Side-chain substitutions in an antibody Fv designed against a DUF3553 protein

The target is a DUF3553 domain-containing protein from a Deltaproteobacteria bacterium: MKRRPSGTWAPLPPPRYQAWEEASRGADLSQPLPYRPGDSYQVGQVIEHPRFGVGIVQGRKGHVLYVVFPDDTRRLVTGREK

The starting antibody Fv has the sequences: VH: EVQLVQSGPELKKPGASVKVSCKASGYTFTRYSINWVRQAPGQGLEWMGWIYARTGSTTYADDFKGRFVFSLDTSVSTAYLQISSLKAEDTAVYYCERFKAENNWGQGTLVTVSS VL: DIQVTQSPSSLSASVGDRVTITCITSTDDFSKINWYQQKPGKVPKLLISGTTNLRPGVPSRFSGSGSGTDFTLTISSLQPEDVATYYCLQDGPEILTFGQGTKVEIK

Co-folded model of the target and the binder:
């Protein structure tokens, strides 16, 4: 829901994503899925990026995947849903 | 305390090879990538590529595909840069770097290539 | 083919001046921007990470801003010890690209 006065455009607030400590609590980090830009992923999946290491999918909007890593949160390219 | 300690300076002739080492300490080596950065005398910084310490996966910048090879020895938390068929234009300082919240650069290794 | 263009390539300013250095990327590839300071004979020093995050021990006169493809490093009040070359780095998910650098001098 937008909270701004009429006549001004503002982006919606970003989705509230978990920090690494919260997201990794209870997660099984031992068998991450390989991250590939053409693949699709679901929230909660554990992936391994070839540079950033093991991360946890937090959300998806279009072709943008939101992934939390131990000390960074990144937007990554993702494939189309089928 | 995170440290990246590089091997000492090298003086080489054209056509030779060189292997620069970068020993890491103070963090879990296999959780991060090591980046290599070149700086020729009086010039800017150039990113050469990275190697992911857990898997050995590499990416090279376009200008560094060929004679430049990254490798690892995870048993001693060490990354390597090997340059073959050295040319005079390879004369530069070569840095290793972790590119994370604690920006940790090695001290640099001067490689000089002269006939 | 990713390019990162810094401007200006050099500048000369007086102590106390506000200095602005810009970094334009050729694509928005979901990168974060780091800013580095390098003094002659020294290793580069990280000033700003993640576009806006001032690193511990860096004076508060340094700040970073921007989004998309347009990014800025600002020195609110230039000091003599700020004489250096400054680099932006586009820290992308697959590749990283340095800007060409901006040499800052005191006039």
């Amino acid at each position: 829901m937008k909270r701004r006065p009429s006549g001004t455009w503002a982006p919606l607030p970003p989705p509230r994503y978990q920090a690494w400590e919260e997201a990794s609590r209870g997660a099984d980090l031992s068998q991450p899925l390989p991250y590939r830009p053409g693949d699709s992923y679901q929230v909660g999946q554990v992936i391994e990026h070839p540079r950033f290491g093991v991360g946890i999918v937090q959300g998806r909007k279009g072709h943008v995947l939101y992934v939390v890593f131990p000390d960074d949160t990144r937007r990554l390219v993702t494939g189309r849903e089928k | 305390e995170v440290q990246l300690v590089q091997s000492g300076p090298e003086l080489k002739k054209p056509g030779a090879s060189v292997k620069v080492s970068c020993k890491a300490s103070g963090y879990t080596f296999t959780r991060y990538s090591i980046n290599w950065v070149r700086q020729a005398p009086g010039q800017g910084l150039e990113w050469m590529g990275w190697i992911y310490a857990r898997t050995g996966s590499t990416t090279y910048a376009d200008d560094f595909k060929g004679r430049f090879v990254f490798s690892l020895d995870t048993s001693v938390s060490t990354a390597y840069l090997q340059i073959s068929s050295l040319k005079a234009e390879d004369t530069a300082v070569y840095y290793c770097e972790r590119f994370k919240a604690e920006n940790n650069w090695g001290q640099g290794t001067l490689v000089t290539v002269s006939s | 083919d990713i390019q990162v263009t810094q401007s200006p390539s050099s500048l000369s300013a007086s102590v106390g001046d506000r200095v602005t250095i810009t970094c334009i990327t050729s694509t928005d590839d979901f990168s974060k921007i780091n800013w580095y300071q390098q003094k002659p004979g020294k290793v580069p020093k990280l000033l700003i990470s993640g576009t806006t995050n001032l690193r511990p021990g860096v004076p508060s006169r340094f700040s970073g801003s921007g989004s998309g493809t347009d990014f800025t490093l600002t020195i609110s009040s230039l000091q003599p010890e700020d004489v250096a070359t400054y680099y932006c780095l586009q820290d992308g998910p697959e590749i990283l690209t340095f800007g060409q650098g901006t040499k800052v001098e005191i006039k």

All structures here are modelled, and every effect on binding is a computed judgement of the interface rather than a measurement.

The first variant carries L:Pro93Ser in CDR-L3, and predicted affinity falls. (H: and L: mark the binder's heavy and light chains, target residues have no prefix, and numbering is sequential along each chain.) The proline rests against Phe52 and makes a backbone hydrogen bond with His49. Serine only grazes these residues, and L:Phe30 loses its contact with Leu76. The rigid proline ring probably shapes the loop as well as supplying a nonpolar surface. The starting design remains the parent, the best design so far, from which each variant is made and against which it is judged.

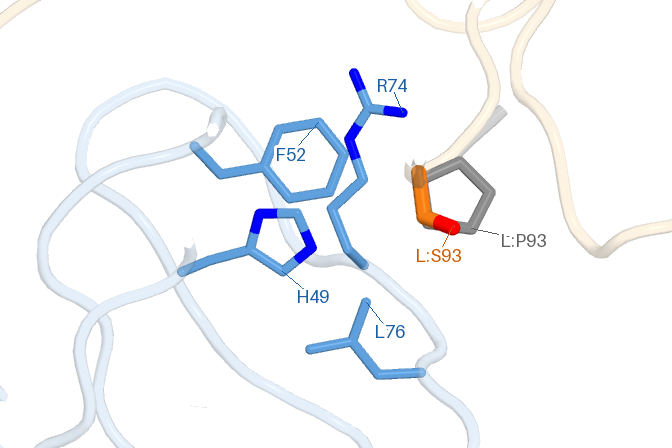
L:Pro93Ser is shown with the old side chain in gray, the new one in orange, and target residues His49, Phe52, Arg74 and Leu76 in blue. The close-ups each come from a single predicted structure, whose polar contacts are dashed; the text follows the consensus of the predictions, so the two can differ.

With L:Pro93Ala, predicted affinity again decreases. Alanine keeps the contact with Phe52 but not the hydrogen bond with His49. Elsewhere, L:Phe30 parts from Leu76, H:Tyr52 from Gly53, and H:Ser33 from the backbone of Arg51. Reaching Phe52 thus seems insufficient without proline's restraint on the backbone.

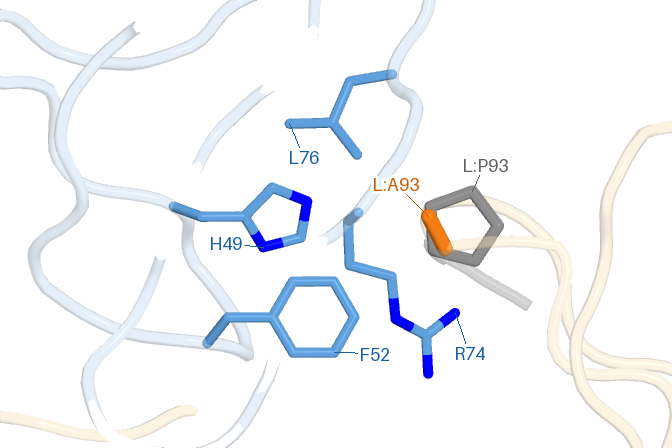
L:Pro93Ala is drawn beside the target's His49, Phe52, Arg74 and Leu76.

In CDR-L1, L:Phe30Gln makes predicted affinity fall sharply. The parent's phenyl ring lies across Val64, Arg75, Leu76 and Val77, a largely hydrophobic patch on the target's strands. The variant cannot be placed reliably on the target, so its contacts are unknown, but a polar amide is presumably a poor cover for such a surface.

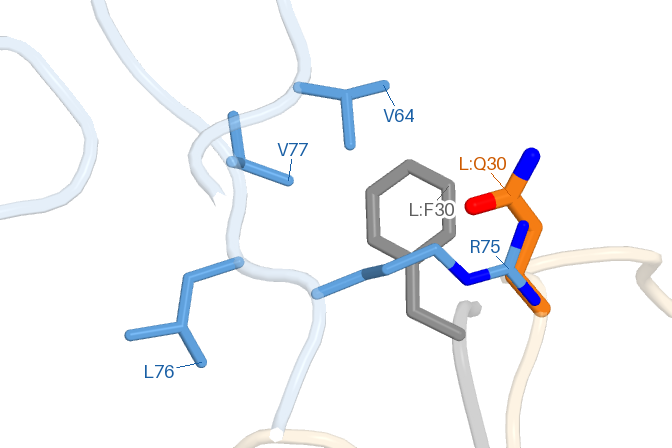
L:Phe30Gln is overlaid on the parent's pose, with target residues Val64, Arg75, Leu76 and Val77.

The CDR-H3 substitution H:Phe99Asp brings a large increase in predicted affinity. Phenylalanine hardly engages Arg51, in a target loop, whereas aspartate forms a salt bridge with it. L:Pro93 also gains a backbone hydrogen bond with this arginine. Since L:Asp91 already pairs with Arg51, its positive charge is now met from both chains, which likely explains the gain. This variant becomes the parent.

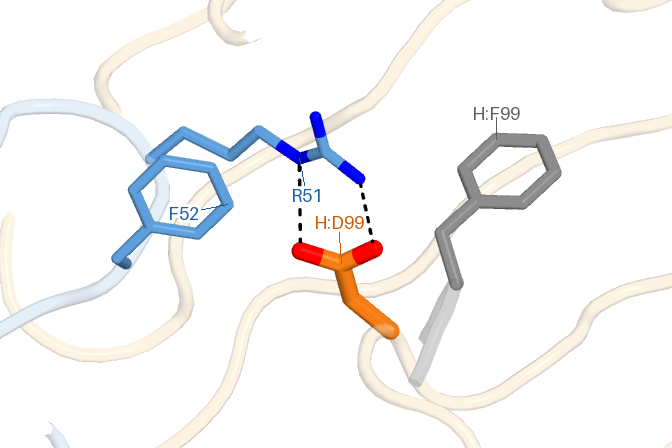
H:Phe99Asp appears with Arg51 and Phe52 of the target.

When the same position is changed by H:Asp99Leu, predicted affinity decreases. Leucine branches much as aspartate does but has no charge, and it only brushes Arg51 and Asp71. The salt bridge disappears, along with the hydrogen bonds linking H:Tyr32 to Asp71 and L:Pro93 to Arg51. Shape alone does not appear to replace the carboxylate, and aspartate is kept.

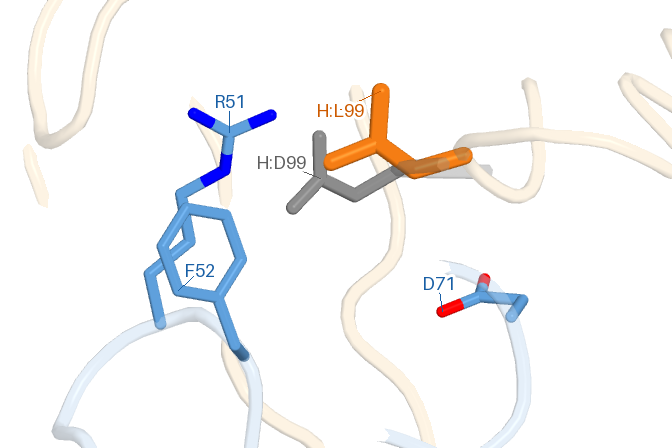
H:Asp99Leu is shown near target residues Arg51, Phe52 and Asp71.

L:Asp28Glu, in CDR-L1, leaves predicted affinity essentially unchanged. Neither acid makes a lasting contact with the target, so an extra methylene with the same charge has little to alter. H:Arg54 gains packing against Glu48 without evident benefit, and the substitution is not retained.

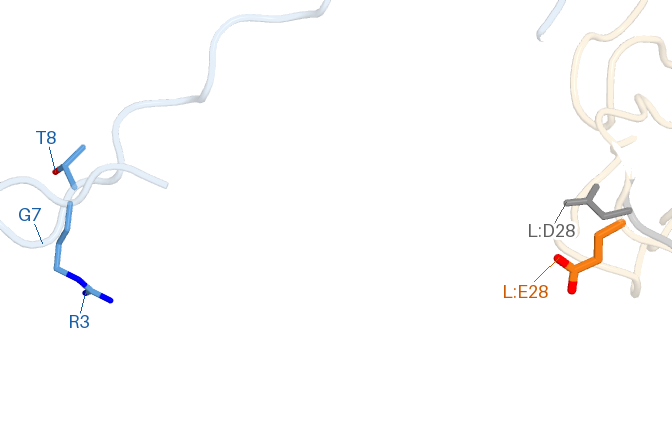
L:Asp28Glu is drawn with the target's Arg3, Gly7 and Thr8.

With H:Arg31Met in CDR-H1, predicted affinity rises. Both side chains lie against Pro70, but uncharged methionine may be a better neighbour for that nonpolar ring. The new contacts arise elsewhere: H:Asp99 settles against Arg51, while L:Asp29 and L:Phe30 gain backbone hydrogen bonds with Arg75 and Arg74, respectively. Part of the benefit may therefore come from the seating of the whole Fv. Methionine joins H:Asp99 in the parent.

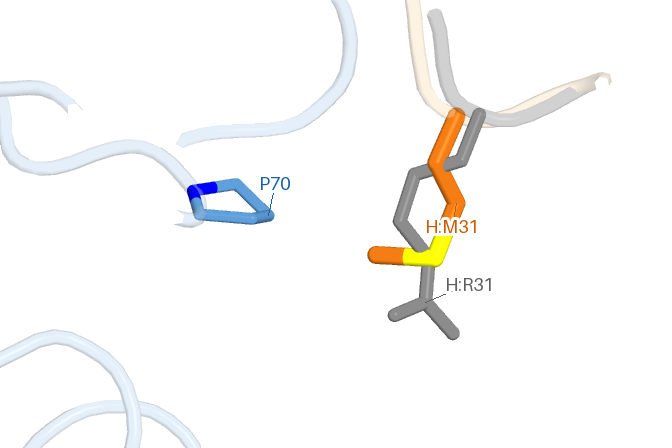
H:Arg31Met is shown next to Pro70 of the target.

The variant L:Phe30Leu has about the same predicted affinity as its parent. Leucine no longer reaches Val77, but it still covers Val64, Arg75 and Leu76 and keeps the backbone hydrogen bond with Arg74. The patch apparently asks for hydrophobic bulk, which need not be aromatic. The parent keeps phenylalanine.

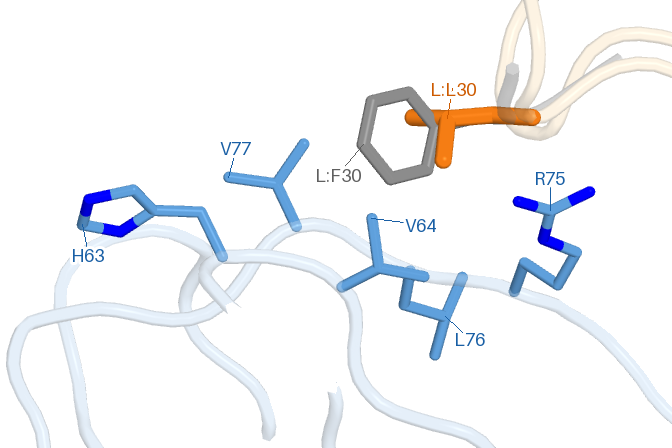
L:Phe30Leu appears among target residues His63, Val64, Arg75, Leu76 and Val77.

Back in CDR-L3, L:Pro93His decreases predicted affinity. In this parent the proline contacts Leu76; histidine leans on Phe52 instead, while preserving the backbone hydrogen bond with Arg51. The heavy chain loses the packing of H:Asp99 against Arg51 and the hydrogen bonds from H:Tyr32 to Asp71 and from H:Lys100 to the Phe52 backbone. As with serine and alanine, losses spread beyond the substituted site, suggesting that proline helps organize the interface.

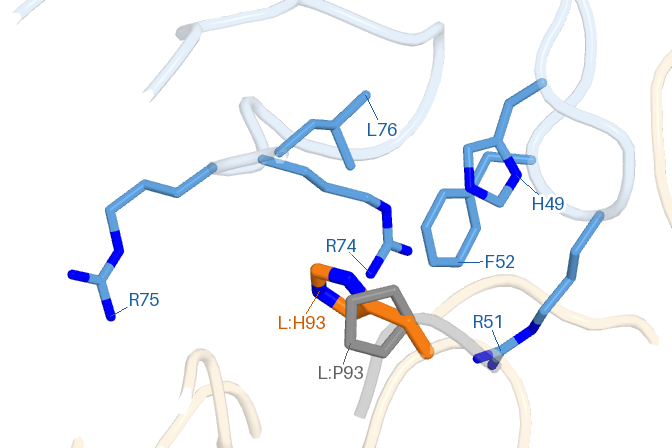
L:Pro93His is drawn with the target's His49, Arg51, Phe52, Arg74, Arg75 and Leu76.

After H:Ser57Tyr in CDR-H2, predicted affinity holds roughly steady. Serine donates a hydrogen bond to the backbone of Pro50, whereas tyrosine packs against that residue. The polar and nonpolar contacts seem to be of similar worth, and serine stays.

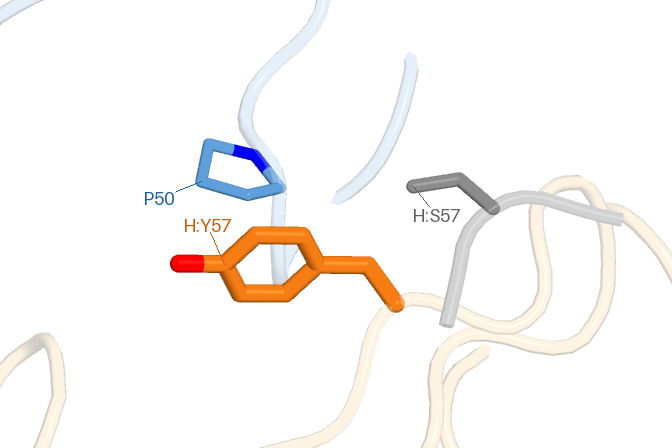
H:Ser57Tyr is shown beside target residue Pro50.

Nearby, H:Tyr52Trp causes a steep fall in predicted affinity. Tyrosine fits against Glu48, Pro50 and Gly53 and forms a hydrogen bond to Glu48. The model gives no dependable arrangement for the tryptophan complex, so the cause is uncertain. Plausibly the larger indole fits this site poorly and cannot reproduce the hydroxyl's hydrogen bond.

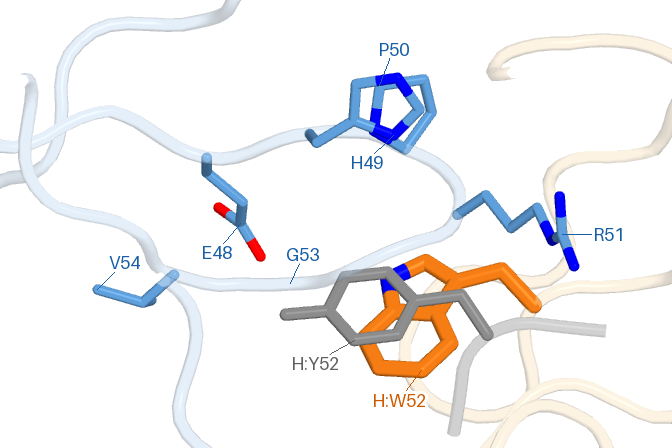
H:Tyr52Trp appears with Glu48, His49, Pro50, Arg51, Gly53 and Val54 of the target.

For L:Phe30Asp, predicted affinity decreases greatly. Of the phenylalanine's partners, aspartate retains only Arg75, giving up Val64, Leu76, Val77 and the backbone hydrogen bond with Arg74. L:Asp29 also loses its bond with Arg75, and H:Met31 leaves Pro70. Taken with the glutamine and leucine variants, this suggests that hydrophobic coverage matters more here than matching the nearby positive charges.

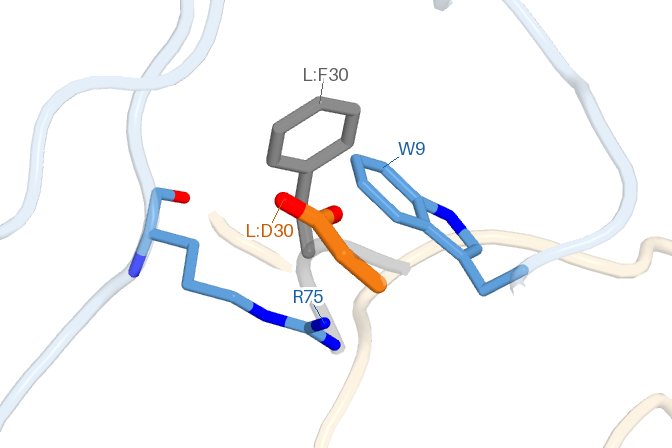
L:Phe30Asp is shown with the parent overlaid on the variant's pose, alongside target residues Trp9 and Arg75.

H:Asp99Phe restores the original residue in CDR-H3, and predicted affinity falls a long way. The ring does pack against Arg51 and Phe52, but the salt bridge is gone, H:Tyr32 loses its hydrogen bond to Asp71, and H:Lys100 disengages from Phe52. The charge pair appears to remain important with H:Met31 present.

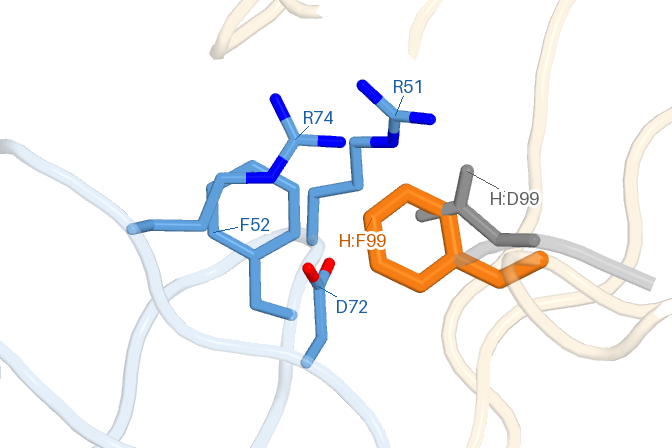
H:Asp99Phe is drawn near the target's Arg51, Phe52, Asp72 and Arg74.

At the adjacent position, H:Lys100Gly increases predicted affinity. Lysine forms hydrogen bonds to the backbones of Phe52 and Pro70 and lies against Phe52 and Asp72, while glycine merely skims Asp71. The bond from H:Tyr32 to Asp71 is also lost, so the local contacts do not explain the gain. Glycine may let the loop relax, and it may help that L:Lys32 no longer holds its charge close to that of Arg74. The substitution is carried forward.

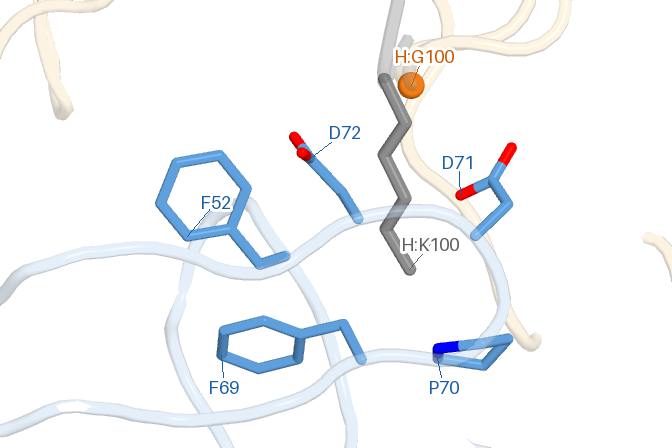
H:Lys100Gly appears with target residues Phe52, Phe69, Pro70, Asp71 and Asp72.

Further along CDR-H3, H:Glu102Ser makes no appreciable difference to predicted affinity. Glutamate sits against the similarly charged Asp71; serine forms a hydrogen bond to it instead, and H:Tyr32 gains packing against the same aspartate. The exchange looks chemically favorable, and the contacts leave the lack of benefit unexplained. The parent is retained.

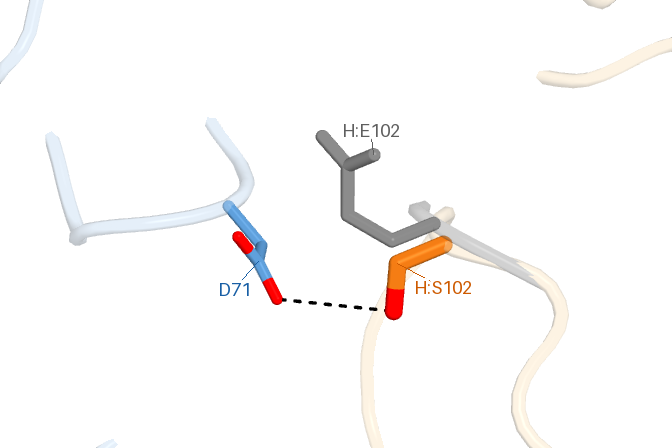
H:Glu102Ser is shown beside Asp71 of the target.

The best design overall carries H:Arg31Met/H:Phe99Asp/H:Lys100Gly, with a confidently modelled interface and a predicted affinity far above that of the starting Fv. Its sequences are: VH: EVQLVQSGPELKKPGASVKVSCKASGYTFTMYSINWVRQAPGQGLEWMGWIYARTGSTTYADDFKGRFVFSLDTSVSTAYLQISSLKAEDTAVYYCERDGAENNWGQGTLVTVSS VL: DIQVTQSPSSLSASVGDRVTITCITSTDDFSKINWYQQKPGKVPKLLISGTTNLRPGVPSRFSGSGSGTDFTLTISSLQPEDVATYYCLQDGPEILTFGQGTKVEIK

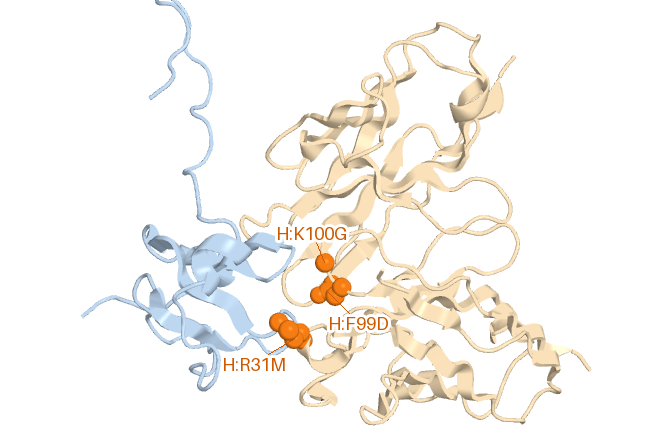
The whole final complex is shown with the target in pale blue, the binder in pale orange, and the side chains that differ from the start as orange spheres.

The predictions favor a binder that surrounds the target's Arg51, with acids at H:99 and L:91 meeting its charge and H:Trp50 and L:Leu96 packed alongside. They also favor a bulky hydrophobe, phenylalanine or leucine, at L:30 over the Val64 and Leu76 patch, tyrosine at H:52 against Glu48 and Pro50, and proline at L:93. Methionine is preferred to arginine at H:31 beside Pro70, and glycine to lysine at H:100, for less certain reasons. Salt bridges from H:Arg54 to Glu48 and from L:Lys32 to Asp72 add to the modelled interface, although these positions, like H:50, L:91 and L:96, are untested by substitution. The changes tried at L:28, H:57 and H:102 are tolerated without gain. The predictions argue against a polar or acidic residue at L:30, a hydrophobe in place of the acid at H:99, tryptophan at H:52, and loss of the proline at L:93.